The target is human afamin, specifically an albumin domain.

Target sequence: LPTQPRDIENFNSTQKFIEDNIEYITIIAFAQYVQEATFEEMEKLVKDMVEYKDRCMADKTLPECSKLPNNVLQEKICAMEGLPQKHNFSHCCSKVDAQRRLCFFYNKKSDVGFLPPFPTLDPEEKCQAYESNRESLLNHFLYEVARRNPFVFAPTLLTVAVHFEEVAKSCCEEQNKVNCLQTRAIPVT

Starting minibinder sequence: PTAAAIRDLERILRRLERSIRRIKREMRGVRRQIEEVGDSDPEEREALLNELRYFNLEKEFLKEDYPVLKAELAEMKREYRRNGGRDN

Folding the sequences together gives this model.
């Protein structure tokens, strides 16, 4: 029988979803936990998480593969050389499991005035970035949105990112791409 | 523990409760959309299923933390009473 929506609420059925979306899950969680982290620091963590996922897909018996992905993520954040001190969350890294997750949760700042204005690209630059490195453009957008919206649920952030990509895809193929991008732009926060 | 720390944890627990309720509400909406689409648009159905999976993952993460934090709050309150209602 076909899978029913109710069956998706089984925790075991979500493992493949995590594996397929590890990059986006990592970007959102890291950007929300460590709002001052640079995009380059985030990219390093994403690479590490993808490699972790690939190792576990290749050999599920590795000890690291029995851990909850959220715990692994926080362990890797805490293991990034100098990062806990640089961004003032080393006190969270002395904790484990739920207490560490609570510590990172308390570390989130709803007043994001400490962040620079949301970066915008000229229409030509946006289309050029989309054509040359679509994945990087989307990842950077998601990072900037997530760090400014630390309490917004991940599906909502992903929906915004999908809309951003759809606008770029359709508008950058148009003769009048500047007008297209300006009229269909998602309002910045 | 301090009185301020207890109030902060109480505030966080209330936020977690609200978040779980909101996620459940969002999931009900997504399930209705899946039912409405049925088999008529397989791509849209799969996108909605992925959205439901993402909400469920978030819900389960919050539900893992809630009882641990609730137990921590109870212990903080017991310790605070043992100190005669004074900050440590």
């Amino acid at each position: 029988l076909p899978t029913q929506p109710r069956d998706i609420e089984n925790f075991n059925s979500t493992q493949k979803f995590i594996e397929d979306n590890i990059e986006y899950i990592t970007i959102i969680a890291f950007a929300q936990y460590v709002q001052e982290a640079t995009f380059e620091e985030m990219e390093k963590l994403v690479k590490d998480m993808v490699e972790y996922k690939d190792r576990c897909m290749a050999d599920k018996t590795l000890p690291e593969c029995s851990k909850l992905p959220n715990n692994v993520l926080q362990e890797k954040i805490c293991a990034m050389e100098g990062l806990p001190q640089k961004h003032n969350f080393s006190h969270c890294c002395s904790k484990v499991d739920a207490q560490r997750r609570l510590c990172f949760f308390y570390n989130k700042k709803s007043d994001v005035g400490f962040l620079p204005p949301f970066p915008t690209l000229d229409p030509e630059e946006k289309c050029q970035a989309y054509e040359s490195n679509r994945e990087s453009l989307l990842n950077h957008f998601l990072y900037e949105v997530a760090r400014r919206n630390p309490f917004v649920f991940a599906p909502t952030l992903l929906t915004v990112a999908v809309h951003f990509e759809e606008v770029a895809k359709s508008c950058c193929e148009e003769q009048n791409k500047v007008n297209c991008l300006q009229t269909r732009a998602i309002p910045v926060t | 523990p301090t009185a301020a720390a207890i109030r902060d944890l109480e505030r966080i627990l209330r936020r977690l409760e609200r978040s779980i309720r909101r996620i459940k509400r969002e999931m009900r909406g997504v399930r209705r959309q899946i039912e409405e689409v049925g088999d008529s648009d397989p791509e849209e159905r799969e996108a909605l299923l992925n959205e439901l999976r993402y909400f469920n993952l978030e819900k389960e993460f919050l539900k893992e933390d809630y009882p641990v934090l609730k137990a921590e709050l109870a212990e903080m309150k017991r310790e605070y009473r043992r100190n005669g209602g004074r900050d440590n």

Every structure and every effect on binding described here is predicted by computation, and none is measured.

## Candidate 1

What does Arg15Ile/Met27Lys/Glu51Tyr do to the starting binder?

Computed binding stays about the same, so the starting sequence remains the working design. The first two mutations lie in the binder's helix 1 and the third in its helix 2. Neither version can be placed reliably on afamin, so there are no contacts to compare.

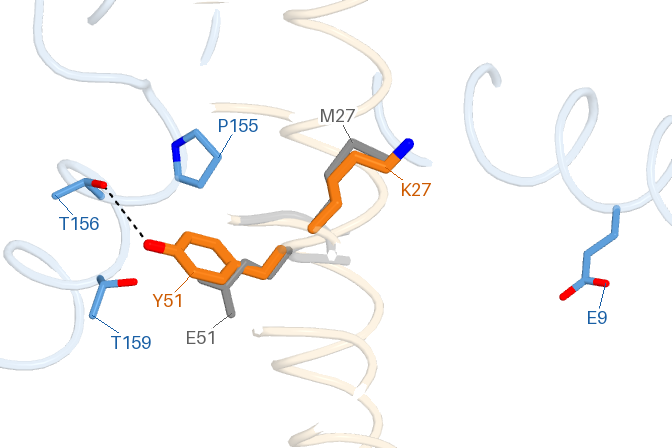
Glu51Tyr and Met27Lys, with old side chains in gray and new ones in orange, beside afamin's Glu9, Pro155, Thr156 and Thr159 in blue. Each close-up shows one of several predicted models, with close polar atoms joined by dashes; some don't hold up in repeat predictions, and the text doesn't count them.

## Candidate 2

How does Leu52Val/Phe61Asn fare?

The predicted effect is neutral, and the pair is dropped. Both helix 2 side chains shrink, and one turns polar, but the binder's position on the target remains uncertain.

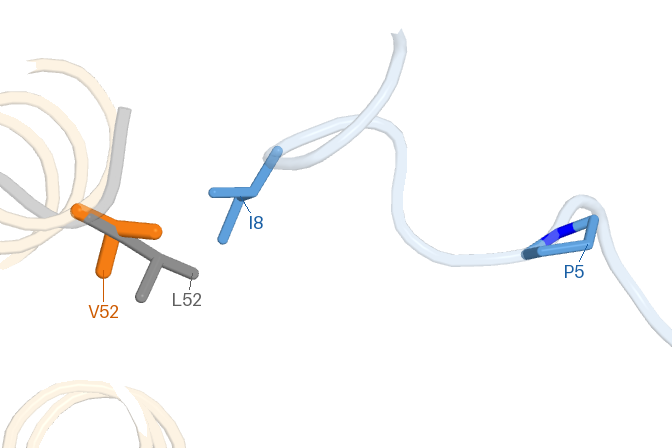
Leu52Val with afamin's Pro5 and Ile8.

## Candidate 3

What follows from Ile23Lys/Arg53Val?

Computed binding goes down, and the working design stands. Helix 1 gains a positive charge while helix 2 loses one. With neither complex modelled dependably, contacts cannot explain the loss.

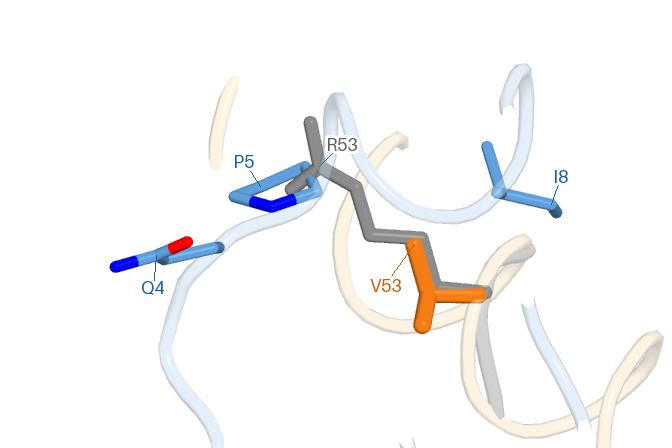
Arg53Val, with the old binder overlaid on the new pose, and afamin's Gln4, Pro5 and Ile8.

## Candidate 4

Where does Arg53Asn/Leu57Met leave the design?

Predicted binding is essentially level, and neither mutation is kept. A neutral amide and a more flexible hydrophobic side chain on helix 2 still yield no trustworthy arrangement of the two proteins.

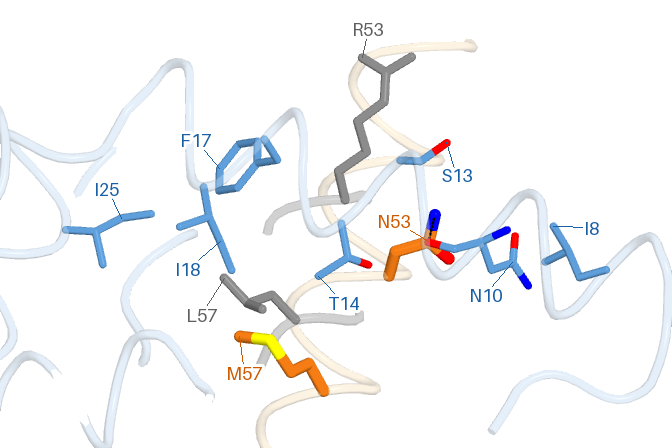
Arg53Asn and Leu57Met among target residues including Ser13, Thr14, Phe17 and Ile18.

## Candidate 5

What is the effect of Leu52Trp/Glu60Tyr?

There is no clear predicted gain or loss, so the pair is set aside. Two added aromatic side chains give helix 2 more surface to bury, yet no definite docking site emerges.

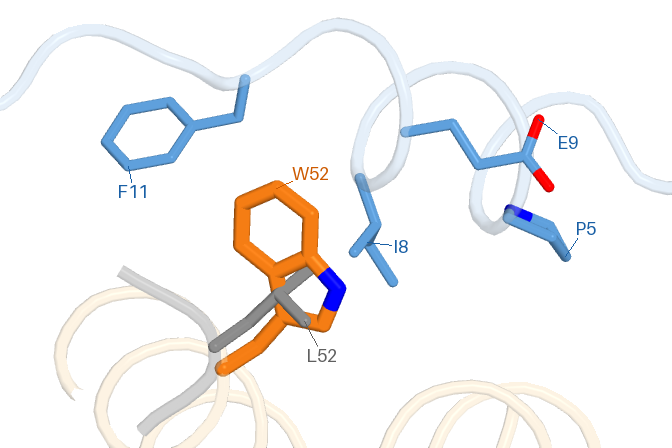
Leu52Trp with afamin's Pro5, Ile8, Glu9 and Phe11.

## Candidate 6

What does Asn56Tyr do on its own?

Computed binding hardly moves, and the binder keeps Asn56. Its orientation on afamin is unresolved with either the small amide or the large ring at this helix 2 position.

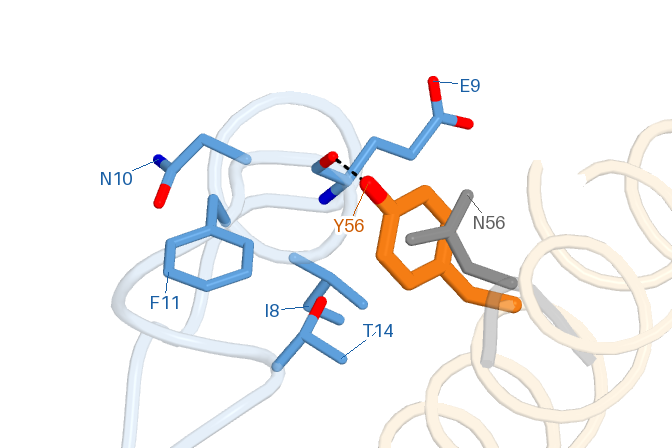
Asn56Tyr with afamin's Ile8, Glu9, Asn10, Phe11 and Thr14.

## Candidate 7

How does Arg22Tyr/Arg45Gly compare with the working design?

The two are computed to be about equal, and the starting sequence stays. Each helix loses a positive charge, without settling where the binder sits.

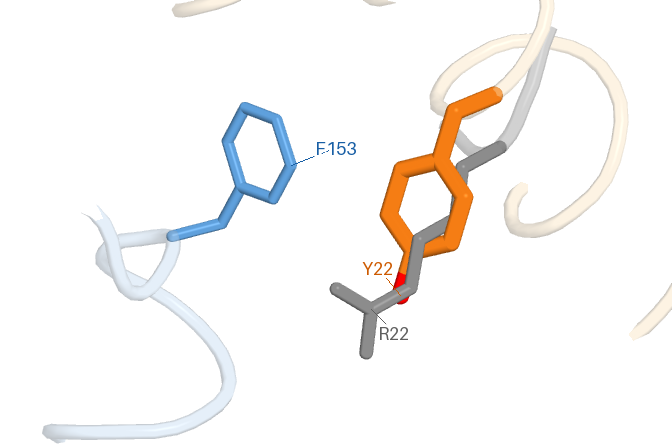
Arg22Tyr with afamin's Phe153.

## Candidate 8

What comes of Leu9Arg/Arg53Ala?

Computed binding goes up sharply, and this becomes the working design. The binder now takes a well-defined position, with Ala53 on helix 2 resting against afamin's Leu1 and Phe17. Arg9 on helix 1 makes no consistent contact with the target.

A small side chain at 53 may let the helix approach more closely than arginine, valine or asparagine would. Each substitution there comes with a second mutation, however, so alanine cannot take sole credit.

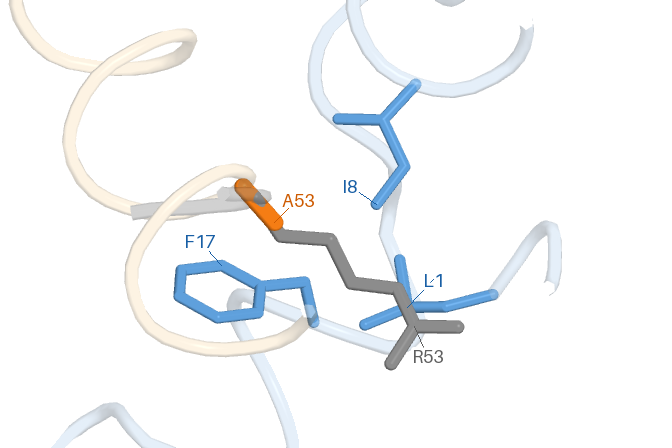
Arg53Ala with afamin's Leu1, Ile8 and Phe17.

## Candidate 9

What happens with Tyr54Leu/Asn56Arg?

The predicted effect is roughly neutral, and these helix 2 mutations are not adopted. Leu54 retains the tyrosine's contacts with afamin's Phe17, Ala154 and Pro155 but loses Ile25 and Leu158. Arg56 forms a salt bridge with the target's Asp7, whereas the asparagine only grazes Ile8, Glu9 and Phe11. The binder also shifts, so gains and losses may cancel.

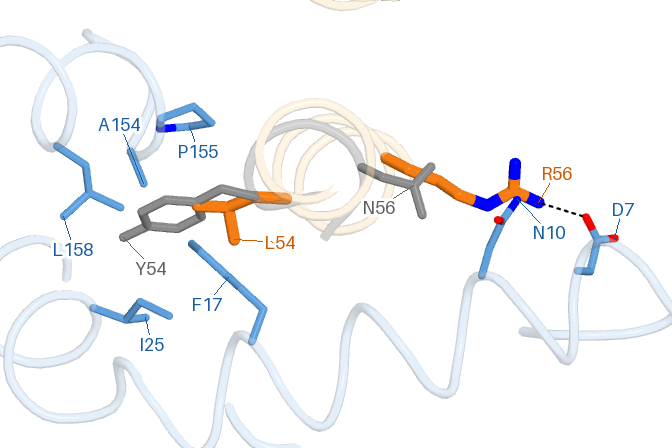
Tyr54Leu and Asn56Arg among target residues including Asp7, Phe17, Ile25, Pro155 and Leu158.

## Candidate 10

How does the design respond to Ile23Thr?

The mutation is computed to be favorable and is carried forward. Both side chains, on helix 1, lie against afamin's Phe153. Elsewhere, the binder's Asn50 now meets the target's Ser13 and Lys16, and binder Glu51 meets target Pro155, while the binder's Glu26, Met27 and Arg31 lose contacts. The smaller, more polar threonine may allow a seating that suits helix 2.

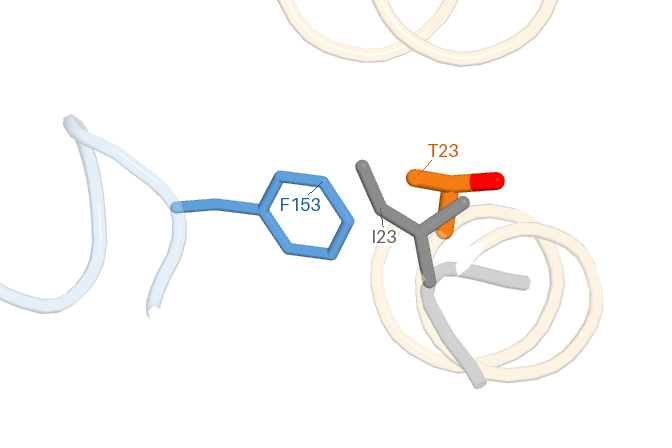
Ile23Thr with afamin's Phe153.

## Candidate 11

What does Arg9Phe/Leu69Trp bring?

It brings a large predicted loss and is discarded. In the working design, Arg9 on helix 1 now leans on afamin's Tyr106, and Leu69 on helix 2 fits against the target's Leu102 and Tyr106. The mutant has no reliable placement. Bulky rings may crowd this patch, though either mutation could be responsible.

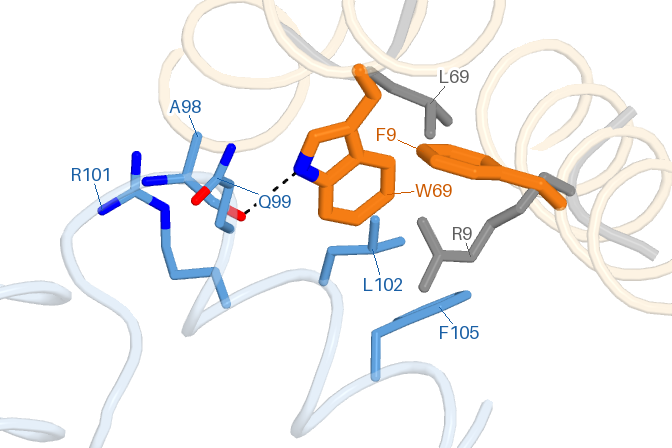
Leu69Trp and Arg9Phe, with the old binder overlaid on the new pose, and target residues including Arg101, Leu102 and Phe105.

## Candidate 12

How does Arg15Leu/Leu62Tyr/Glu72Tyr turn out?

The modelled interface deteriorates badly, and the working design is unchanged. All three original residues engage afamin: Arg15 on helix 1 lies along its Phe105 and Phe151, while on helix 2 Leu62 touches its Phe153 and Glu72 hydrogen-bonds to its Tyr106. With all three replaced, the docking becomes uncertain, and the damage cannot be traced to any one.

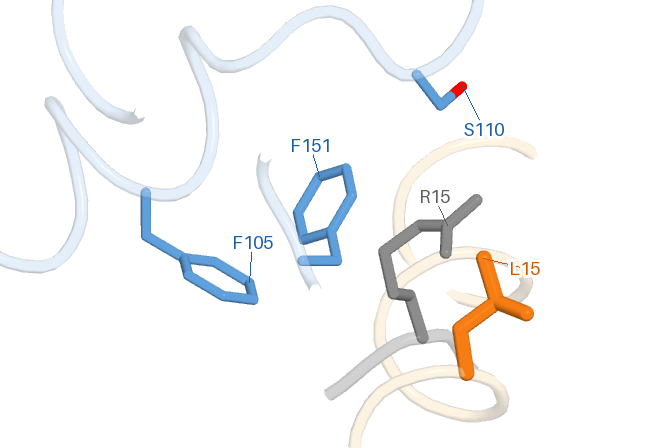
Arg15Leu with afamin's Phe105, Ser110 and Phe151.

## Candidate 13

What results from Thr23Ile/Pro42Leu/Tyr80Trp?

The predicted effect is negative, so Thr23 stays. Isoleucine still reaches afamin's Phe153, and helix 2 positions 42 and 80 have no lasting target contact in either version. Helix 1 contacts rearrange, and the binder's Asn50 parts from the target's Ser13 and Lys16. This agrees with the earlier preference for threonine, although the other mutations may contribute.

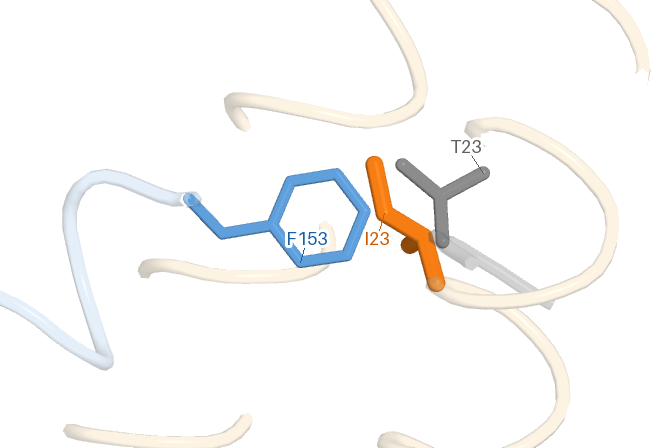
Thr23Ile with afamin's Phe153.

## Candidate 14

What does Arg9Ile/Leu16Phe do on helix 1?

Computed binding falls steeply, and both mutations are rejected. Beforehand, Arg9 rests on afamin's Tyr106 and Leu16 just brushes its Leu102. Afterward, the complex is too uncertain to read. Losing the arginine, fitting a rigid ring at 16, or both could be the cause.

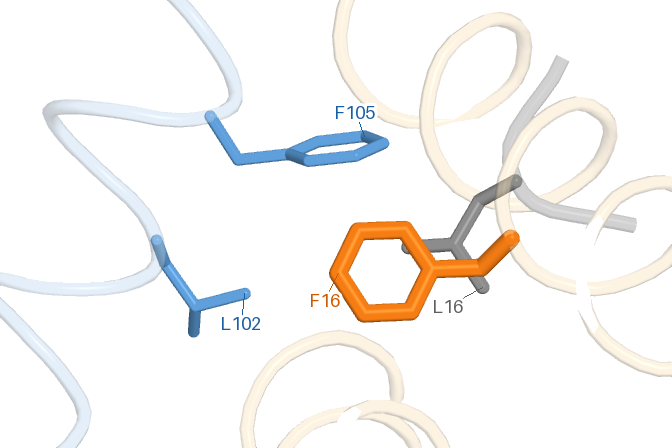
Leu16Phe with afamin's Leu102 and Phe105.

## Candidate 15

What does Glu51Met/Phe61Val do on helix 2?

The modelled interface improves greatly, giving a new working design. Met51 touches afamin's Phe17 and Pro155, as the glutamate does, but plausibly suits these nonpolar neighbors better because it carries no charge. Val61 keeps the phenylalanine's contacts with the target's Leu68 and Arg101 and gives up Asn70.

The binder's Leu16 also reaches afamin's Phe105, and binder Tyr54 trades the target's Ala154 for Ile25. The two mutations' contributions cannot be separated.

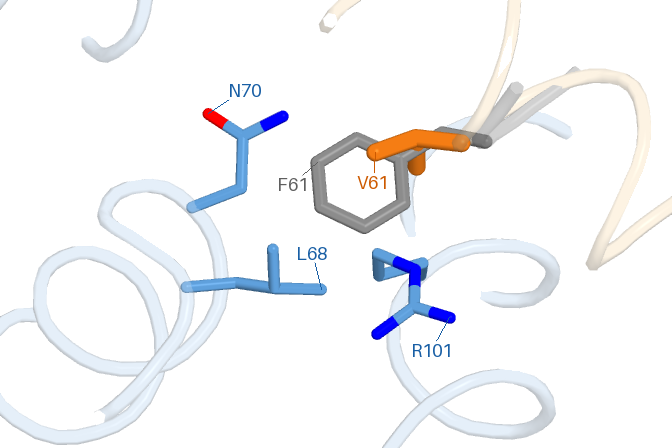
Phe61Val with afamin's Leu68, Asn70 and Arg101.

## Candidate 16

How does Ser19Leu/Glu26Arg fare?

Computed binding holds about steady, and this helix 1 pair is not kept. Ser19 only skims afamin's Phe105 and Phe153, while leucine nestles against both and Phe151. Position 26 stays at the fringe of the target's Thr156, and the binder's Arg22 gains a hydrogen bond to the backbone of target Phe151. The contacts do not explain why no benefit follows.

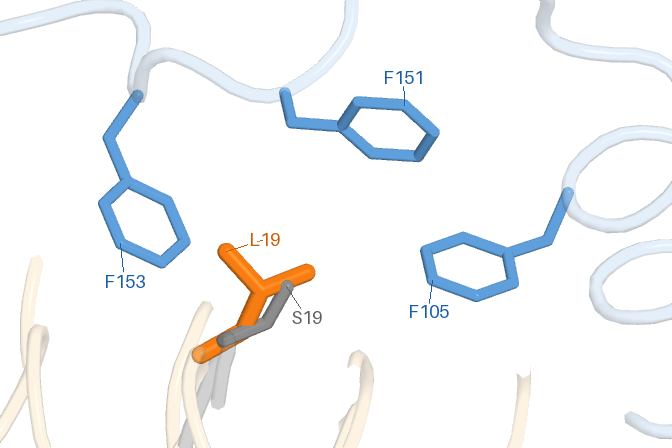
Ser19Leu with afamin's Phe105, Phe151 and Phe153.

## Candidate 17

And what about Ile12Ser/Ser19Leu/Leu49Gln?

This is a predicted gain, and all three mutations join the working design. Leu19 again sits among afamin's Phe105, Phe151 and Phe153. Also on helix 1, Ser12 keeps the isoleucine's contact with the target's Tyr106 but loses Phe105. Position 49 on helix 2 scarcely reaches afamin's Ser13 either way.

Leucine is a natural match for an aromatic cluster, but it brings no gain alongside Glu26Arg, so the improvement can be assigned only to the combination.

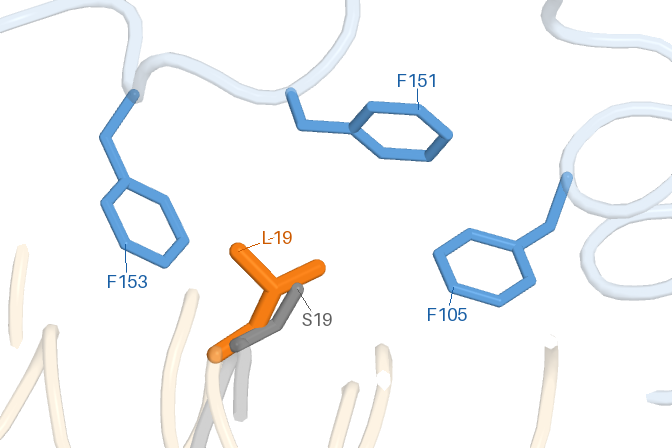
Ser19Leu with the target's Phe105, Phe151 and Phe153.

## Candidate 18

Where does Arg9Leu/Leu16Met/Glu58Phe lead?

Predicted binding is little changed, and the working design is retained. On helix 1, Leu9 preserves the contact with afamin's Tyr106, and Met16 reaches its Leu102 as well as Phe105. On helix 2, Phe58 meets the target's Phe153, as glutamate does. The binder's Leu19 and Met51 lose some contacts, possibly offsetting any benefit. Arginine at 9 is evidently dispensable in this setting.

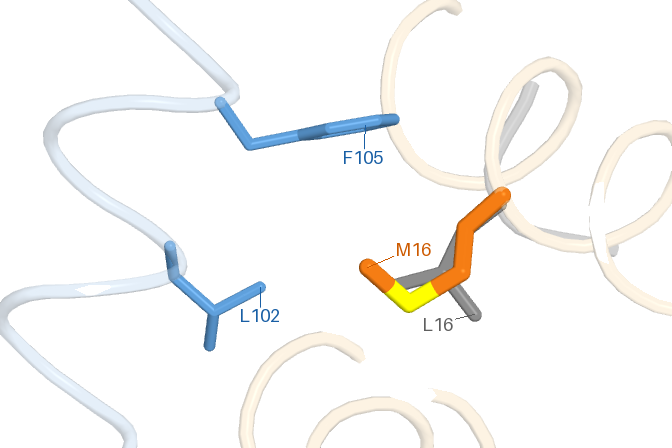
Leu16Met with afamin's Leu102 and Phe105.

## The resulting design

Which design comes out ahead?

Candidate 17 does, with computed binding far above that of the start. It carries Leu9Arg/Ile12Ser/Ser19Leu/Ile23Thr/Leu49Gln/Glu51Met/Arg53Ala/Phe61Val, and its interface is predicted with confidence.

Final sequence: PTAAAIRDRERSLRRLERLIRRTKREMRGVRRQIEEVGDSDPEEREALQNMLAYFNLEKEVLKEDYPVLKAELAEMKREYRRNGGRDN

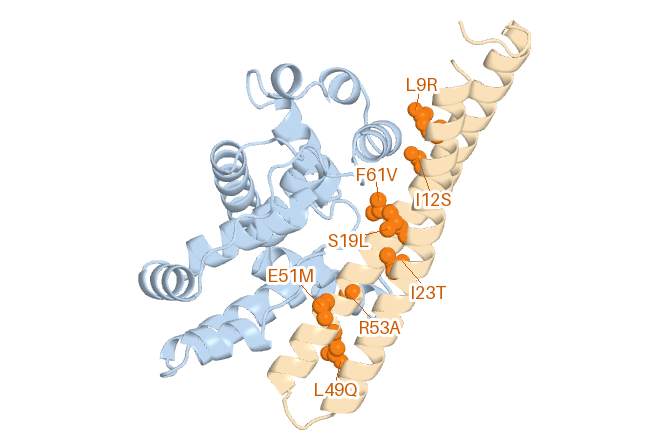
The whole final complex, with afamin in pale blue, the binder in pale orange and side chains that differ from the start as orange spheres.

## What afamin wants from a binder

Which features do the predictions favor?

They favor two helices presenting a largely nonpolar face. Around afamin's Thr14, Phe17 and Pro155, the preferred binder offers a small residue at 53, an uncharged hydrophobic one at 51, and Tyr54, Phe55 and Leu57, with Asn50 alongside. The target's Phe105, Phe151 and Phe153 are covered by binder leucines at 16, 19 and 62 and the long side chains of Arg15 and Arg22. Threonine over isoleucine at 23 is the only gain isolated to one mutation.

Farther along, the binder's modestly sized Val61, Val68 and Leu69 cover the patch formed by afamin's Leu68, Ala98, Leu102 and Tyr106. Polar partners complete the modelled interface: binder Glu64 and Asp65 form salt bridges with target Arg101, and binder Arg15, Glu26 and Glu72 hydrogen-bond to target Ser110, Thr156 and Tyr106, respectively.

What do they argue against?

They disfavor combinations that put large aromatic rings at binder positions 9, 16 or 69, or that replace Arg15, Leu62 and Glu72 together, although none of these mutations is tested alone. Extra contact is also no assurance of a predicted gain, since a larger side chain can come with lost contacts elsewhere.